Biochemist: The target is a HicB-like antitoxin domain-containing protein from a Candidatus Rokubacteria bacterium: MPDDVEYKGWVIAAYSYPSDFGRWRPRAVVRIVAEGRLCIQAVPAPLDVTRATQEDAHAYAIEMAMKWIDEKG

The starting binder is a nanobody: QVQLVESGGGLVQAGGSLRLSCAASGFTSDILMMGWYRQAPGKQRELVAAIDMGGLTYYADFVKGRFTISRGNAKNTVYLQMNSLSVEDTAVYYCATYVLDPEYFGLDVYWGQGTQVTVSS

This is the structural model for those sequences.
Amino acid sequence: MPDDVEYKGWVIAAYSYPSDFGRWRPRAVVRIVAEGRLCIQAVPAPLDVTRATQEDAHAYAIEMAMKWIDEKG
Amino acid sequence: QVQLVESGGGLVQAGGSLRLSCAASGFTSDILMMGWYRQAPGKQRELVAAIDMGGLTYYADFVKGRFTISRGNAKNTVYLQMNSLSVEDTAVYYCATYVLDPEYFGLDVYWGQGTQVTVSS
């Protein structure tokens, strides 16, 4: 299980999952507790994105989550 | 079938303690977080405490060290130890379970039916 990444107050964890032909689909979960509220969201990659290894999919998922966080606010 | 069973609620005097339990069963995906929310009449449901798979805990500010969330050894069980209770803690307490759904690429949240906590002065 990969280590959590902190980014702009959010905690990011990669939860990439298997796809066909031994490939991996990037997916992250982002979460933040602010002002007594828990905000938690899954951020999957577009369906046409896969990577050959879990490590690569996790790296993609973390970068994708950072972009999601940047666009949120 | 997915089931969340809360227990441990009841009537207690101010200054007293209660321990809530929530047992989750029937989940086929990994549970990411479990937590406790509460809702008093006429108010919105609010986070009390949450704990993730790695044991990292989150507490709402109003807890002020009075409550402790913990996980059981196995079986997707969480506890909320509530000490130094006051009338303002009176509410229905709900267990929540955050599950990552591999088929739908999203996050599902499951709620228990709630357990009443009533603190008398």

Where do they meet?

Structural biologist: Mostly on the target's strands, where hydrophobic Val29, Val33, Leu38 and Ile40 mix with Tyr17, Arg27 and Arg31, with Tyr15 in a loop. Numbering runs sequentially along each chain, without an antibody scheme. The structures and effects on binding are a prediction model's presumably reasonable guesses, and none is measured.

Biochemist: The first mutant has phenylalanine in place of Tyr98 and glutamate in place of Asp101, both in CDR3. What happens?

Structural biologist: Tyr98 rests on the target's Leu38 and Ile40, while Asp101 grazes its Arg27. The pair is predicted to be neutral. Phe98 keeps that packing and Glu101 makes a backbone hydrogen bond to Arg27, so the tyrosine hydroxyl seems dispensable.

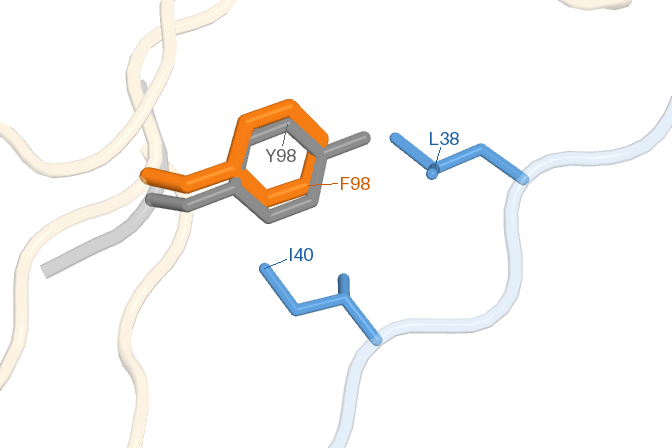
Phenylalanine (orange) in place of Tyr98 (gray), with target Leu38 and Ile40 (blue). Each close-up shows one of several predicted models, with close polar atoms joined by dashes; the text goes by what most predictions agree on, which may be fewer bonds.

Biochemist: And in CDR2, tyrosine in place of Asp52 with arginine in place of Met53?

Structural biologist: Asp52 forms a salt bridge with target Arg31 but lies near target Asp4; Met53 brushes target Met1 and Tyr15. The predicted effect is neutral. Tyr52 packs against and hydrogen-bonds to Arg31, and Arg53 leans on Tyr15. However, binder Met33 loses target Ile40, and binder Tyr58 its hydrogen bond to Arg31, so gains and losses may cancel.

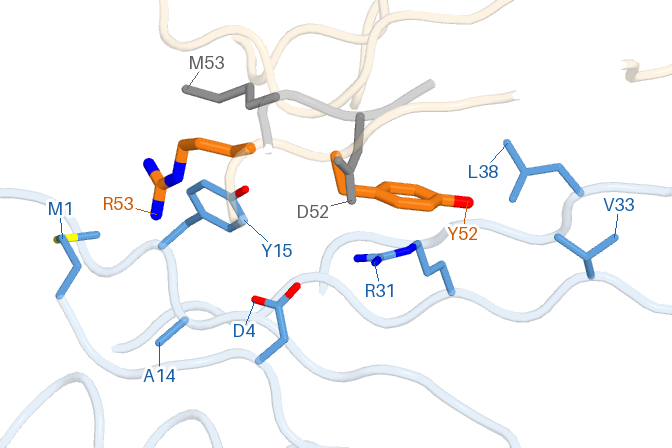
Tyrosine in place of Asp52 and arginine in place of Met53, with target Asp4, Tyr15 and Arg31.

Biochemist: What about aspartate in place of Leu100?

Structural biologist: This CDR3 leucine lies against target Tyr15, Arg27 and Val29. The mutation is predicted to be deleterious. No reliable complex emerges, perhaps because a short, charged side chain suits that patch poorly.

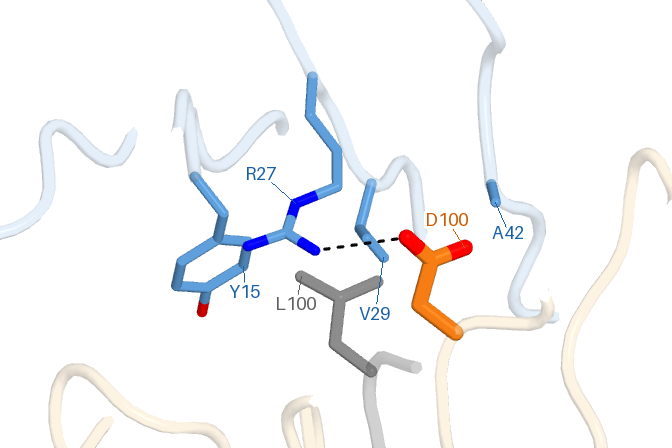
Aspartate in place of Leu100, with target Tyr15, Arg27 and Val29.

Biochemist: Methionine in place of Phe105?

Structural biologist: Phe105, also in CDR3, covers the target's Tyr17, Pro44 and Leu47. The prediction is neutral. Methionine reaches the same residues, suggesting that a ring is unnecessary.

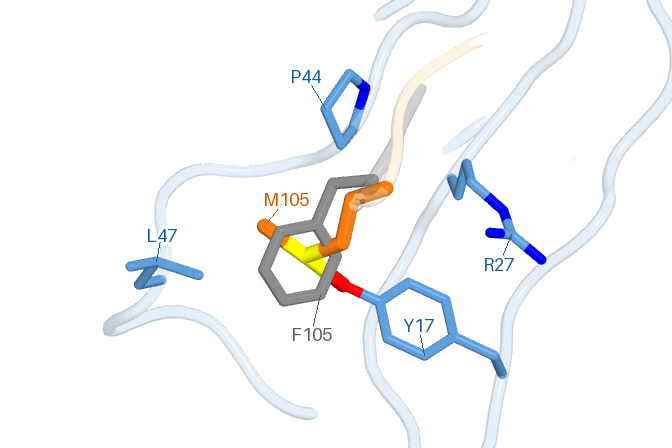
Methionine in place of Phe105, with target Tyr17, Pro44 and Leu47.

Biochemist: How does tyrosine in place of Met33 fare?

Structural biologist: Met33 extends from CDR1 to target Arg31, Leu38 and Ile40. Tyrosine is predicted to be deleterious. The binder's placement becomes uncertain; the rigid ring may be too bulky.

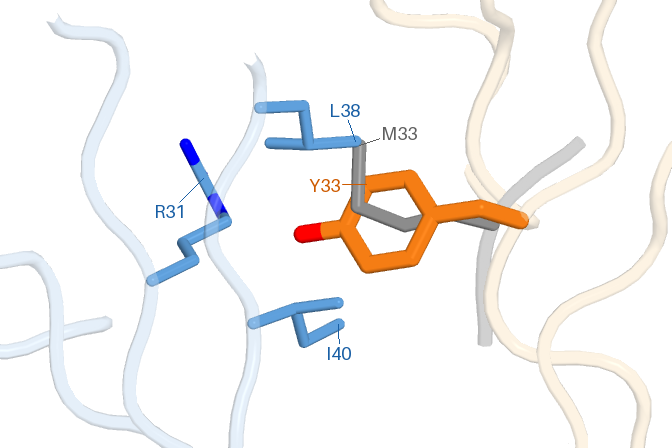
Tyrosine in place of Met33, with target Arg31, Leu38 and Ile40.

Biochemist: Isoleucine in place of Phe105?

Structural biologist: Replacing the ring over target Tyr17, Pro44 and Leu47 is again predicted to be neutral. Isoleucine retains only Pro44, so the other contacts apparently contribute little.

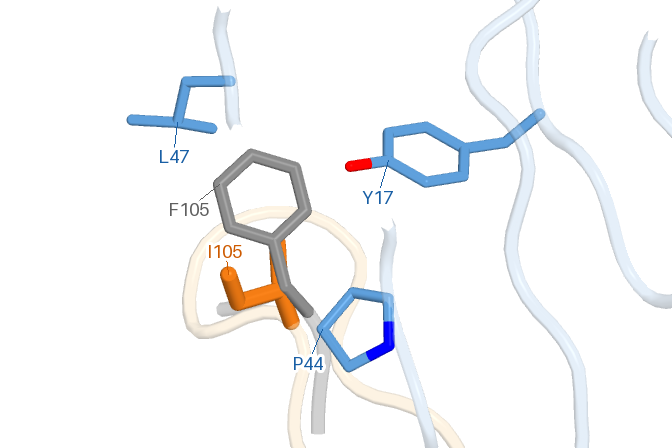
Isoleucine in place of Phe105, with target Tyr17, Pro44 and Leu47.

Biochemist: And aspartate in place of Leu56?

Structural biologist: Leu56, in CDR2, only skims target Arg31. This mutant comes out neutral in the prediction. Asp56 sits near the like charge of target Asp4, perhaps tolerated because the position is peripheral.

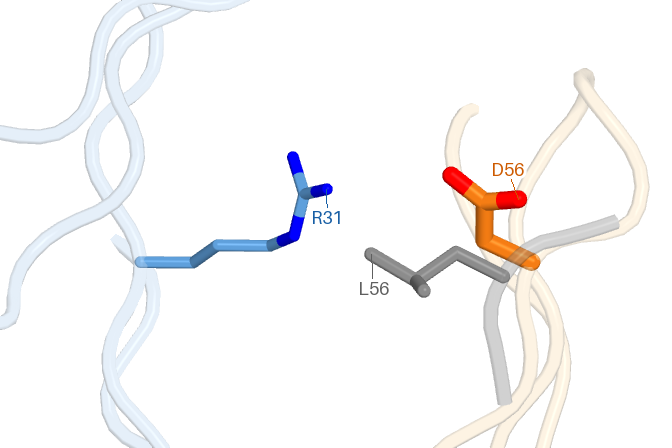
Aspartate in place of Leu56, with target Arg31.

Biochemist: What does tyrosine in place of Leu100 do?

Structural biologist: It replaces the leucine on target Tyr15, Arg27 and Val29, and is predicted to be deleterious. There is no dependable arrangement to inspect, but size or shape may matter here too.

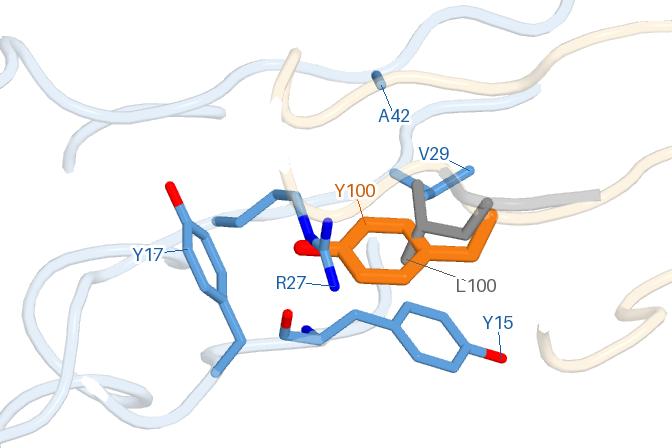
Tyrosine in place of Leu100, laid onto the earlier design's pose, with target Tyr15, Arg27 and Val29.

Biochemist: Suppose tyrosine in place of Met33 comes with tyrosine in place of Phe105?

Structural biologist: Met33 meets target Arg31, Leu38 and Ile40; Phe105 meets target Tyr17, Pro44 and Leu47. The combination is predicted to be deleterious, with no convincing docking. Tyr33 was unfavorable alone, so it could suffice as the cause.

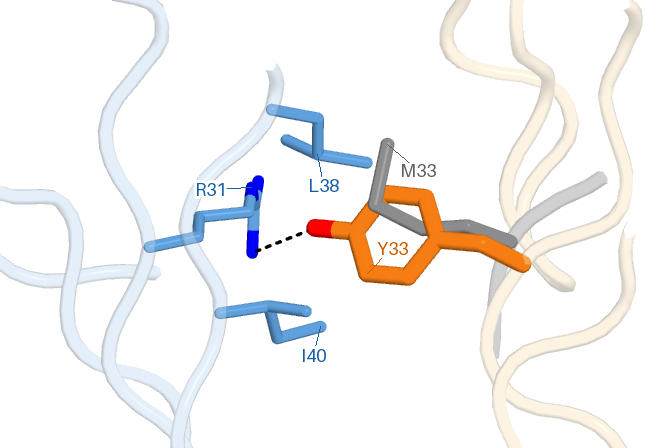
Tyrosine in place of Met33, with target Arg31, Leu38 and Ile40.

Biochemist: Arginine in place of Met53, plus glutamate in place of Tyr98?

Structural biologist: Met53 lightly touches target Met1 and Tyr15, and Tyr98 covers target Leu38 and Ile40. Together the mutations are predicted to be deleterious, leaving the complex uncertain. A charge against those hydrophobic residues is a plausible cause, though neither mutation is isolated.

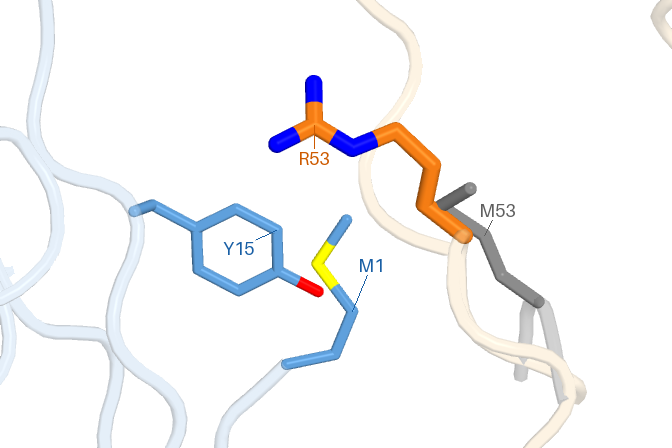
Arginine in place of Met53, with target Met1 and Tyr15.

Biochemist: Valine in place of Tyr58?

Structural biologist: This CDR2 tyrosine hydrogen-bonds to target Arg31 and rests on target Val33. Valine is predicted to be neutral. It keeps only the Val33 contact, so the hydrogen bond looks optional.

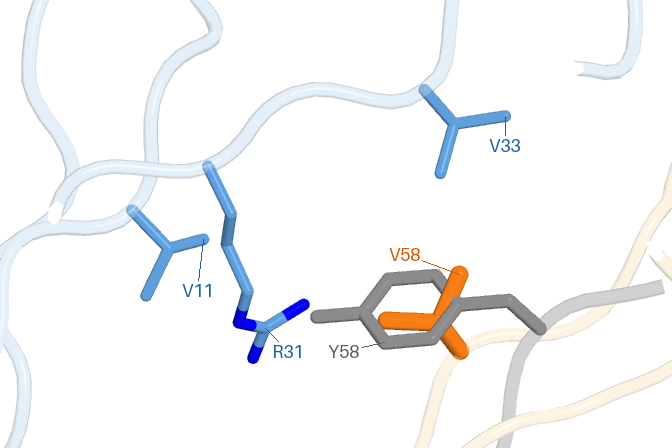
Valine in place of Tyr58, with target Val11, Arg31 and Val33.

Biochemist: How about glutamate in place of Leu100?

Structural biologist: Giving up leucine's packing against target Tyr15, Arg27 and Val29 is again predicted to be deleterious. No trustworthy pose results; reaching further than aspartate apparently cannot compensate for lost hydrophobic surface.

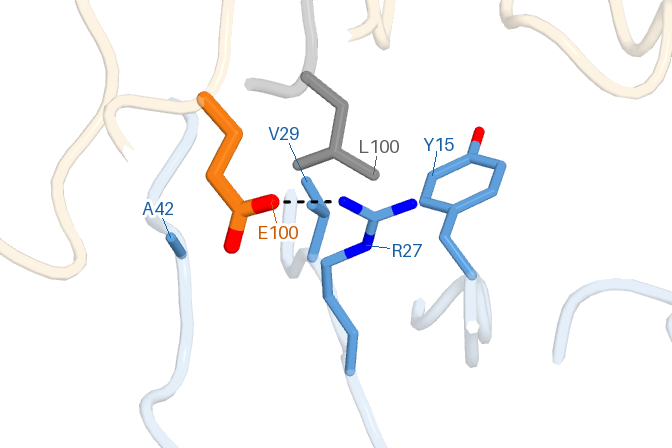
Glutamate in place of Leu100, with target Tyr15, Arg27 and Val29.

Biochemist: The start is still the running best, then. What about valine in place of Leu107?

Structural biologist: Leu107, in CDR3, contacts target Ile40. Valine is predicted to be beneficial, and this mutant becomes the running best. Val107 touches target Ile40, Gln41 and Ala42, and binder Leu32 now reaches Ile40 too. The shorter side chain may let the binder settle closer to that strand.

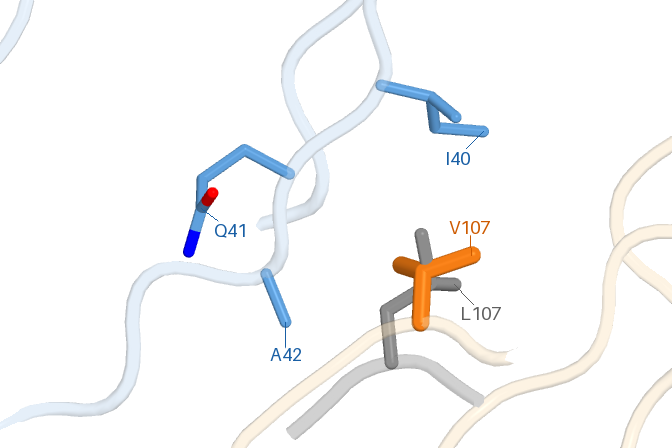
Valine in place of Leu107, with target Ile40, Gln41 and Ala42.

Biochemist: On that background, valine in place of Leu32 and aspartate in place of Tyr104?

Structural biologist: Leu32, in CDR1, contacts target Tyr15, Val29 and Ile40; Tyr104, in CDR3, grazes target Arg27. Predicted to be beneficial, the pair joins the running best. Val32 keeps Tyr15 and Val29, while Asp104 has no persistent contact. Binder Asp30 gains target Tyr15, and binder Leu56 gains target Val11. The fit may improve overall, but neither mutation can be credited alone.

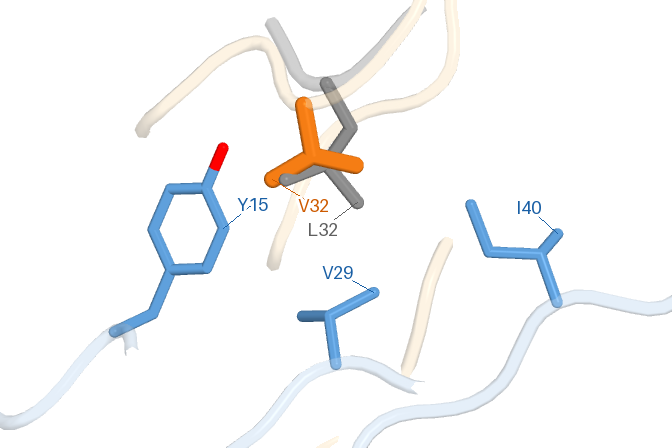
Valine in place of Leu32, with target Tyr15, Val29 and Ile40.

Biochemist: What does aspartate in place of Leu100 do in this setting?

Structural biologist: Leucine still sits on target Tyr15, Arg27 and Val29, and the mutation is still predicted to be deleterious. Asp100 keeps Arg27 and Val29 and forms a salt bridge with the arginine, but loses Tyr15. Other contacts shift both ways. The charge pair seemingly cannot replace leucine's hydrophobic fit.

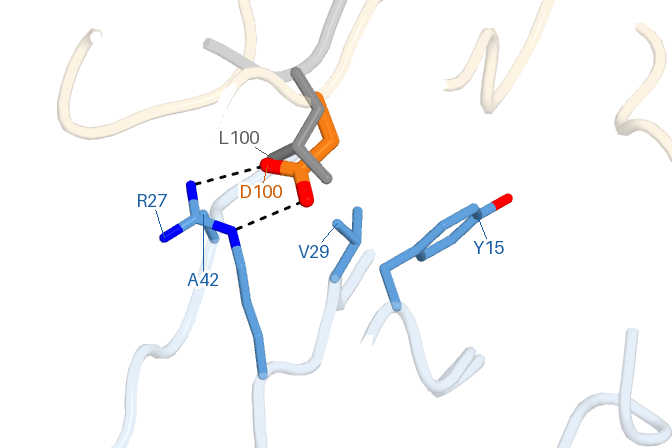
Aspartate in place of Leu100, with target Tyr15, Arg27 and Val29.

Biochemist: Alanine in place of Met33?

Structural biologist: Trimming the side chain that meets target Arg31, Leu38 and Ile40 is predicted to be deleterious. Alanine scarcely reaches Leu38 and Ile40, probably leaving a gap, although binder Val32 picks up Ile40.

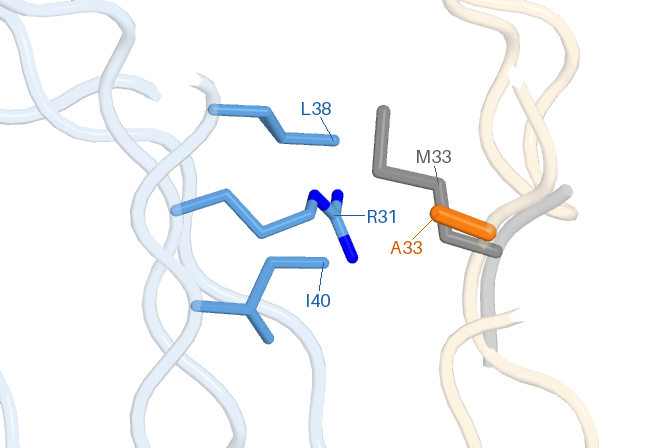
Alanine in place of Met33, with target Arg31, Leu38 and Ile40.

Biochemist: And tryptophan in place of Val107?

Structural biologist: Valine lies along target Ile40, Gln41 and Ala42. Tryptophan is predicted to be strongly deleterious. The binder finds no reliable placement, probably because the large ring cannot fit against the strand.

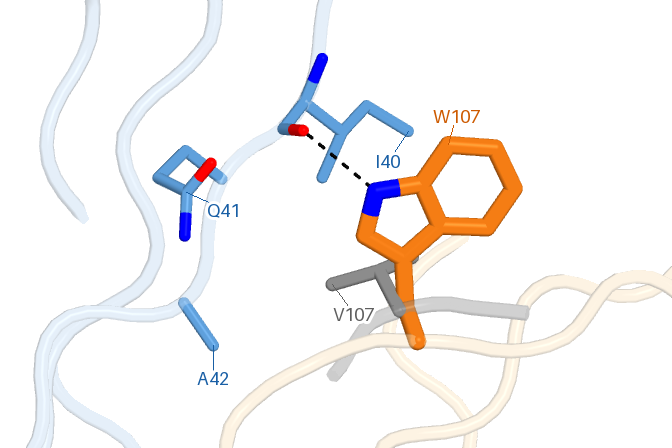
Tryptophan in place of Val107, with target Ile40, Gln41 and Ala42.

Biochemist: Leucine in place of Met53?

Structural biologist: Met53 just brushes target Tyr15. The predicted effect is deleterious, even though leucine packs against Tyr15. The contacts don't explain it.

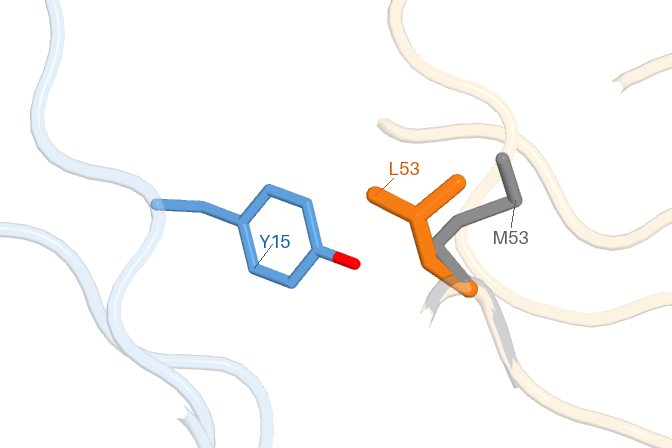
Leucine in place of Met53, with target Tyr15.

Biochemist: And leucine in place of Met33?

Structural biologist: Methionine still contacts target Arg31, Leu38 and Ile40. Leucine is predicted to be beneficial and is carried forward. Its partners are the same, so contacts alone give no reason; a branched, less flexible side chain may fill the space better.

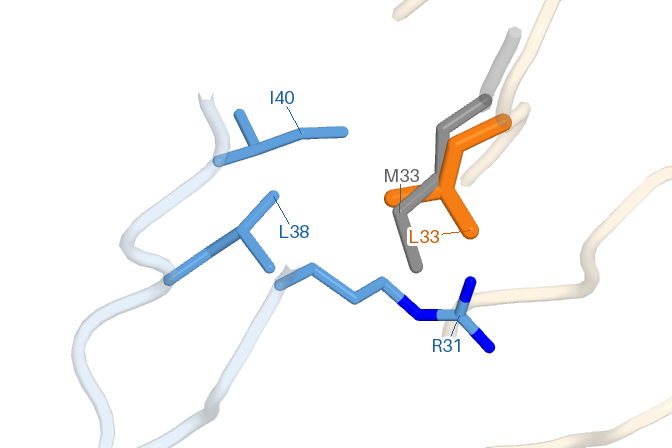
Leucine in place of Met33, with target Arg31, Leu38 and Ile40.

Biochemist: Which design ranks highest overall?

Structural biologist: The one combining Val32, Leu33, Asp104 and Val107, predicted to be far better than the start, with a confidently modelled interface: QVQLVESGGGLVQAGGSLRLSCAASGFTSDIVLMGWYRQAPGKQRELVAAIDMGGLTYYADFVKGRFTISRGNAKNTVYLQMNSLSVEDTAVYYCATYVLDPEDFGVDVYWGQGTQVTVSS

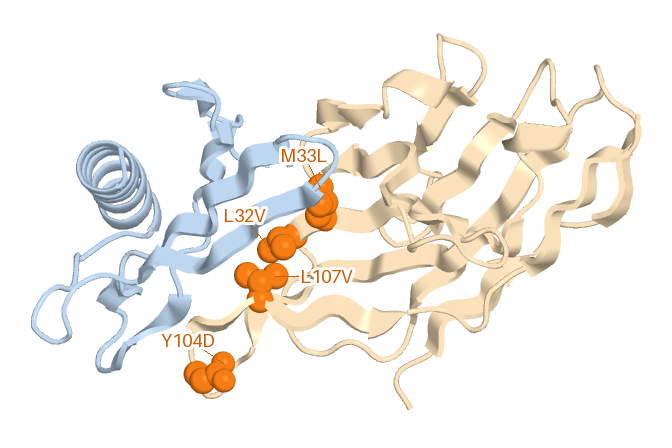
The final complex, with the target pale blue, the binder pale orange and side chains that differ from the start as orange spheres.

Biochemist: So what does this target want from a binder?

Structural biologist: The predictions favor closely sized hydrophobic side chains on its strands. Binder Leu33 and an aromatic residue at 98 cover target Leu38 and Ile40, while compact Val107 lies along target Ile40, Gln41 and Ala42. Binder Leu100 and Val32 share target Tyr15 and Val29, though Val32 is assessed only together with Asp104. Around them, binder Asp30 and Asp52 pair with target Arg27 and Arg31, respectively.

Binder positions 56, 58 and 105 tolerate the single mutations tried. The predictions argue against acids or tyrosine at 100, alanine or tyrosine at 33, leucine at 53, probably an acid at 98, and above all a bulky tryptophan at 107.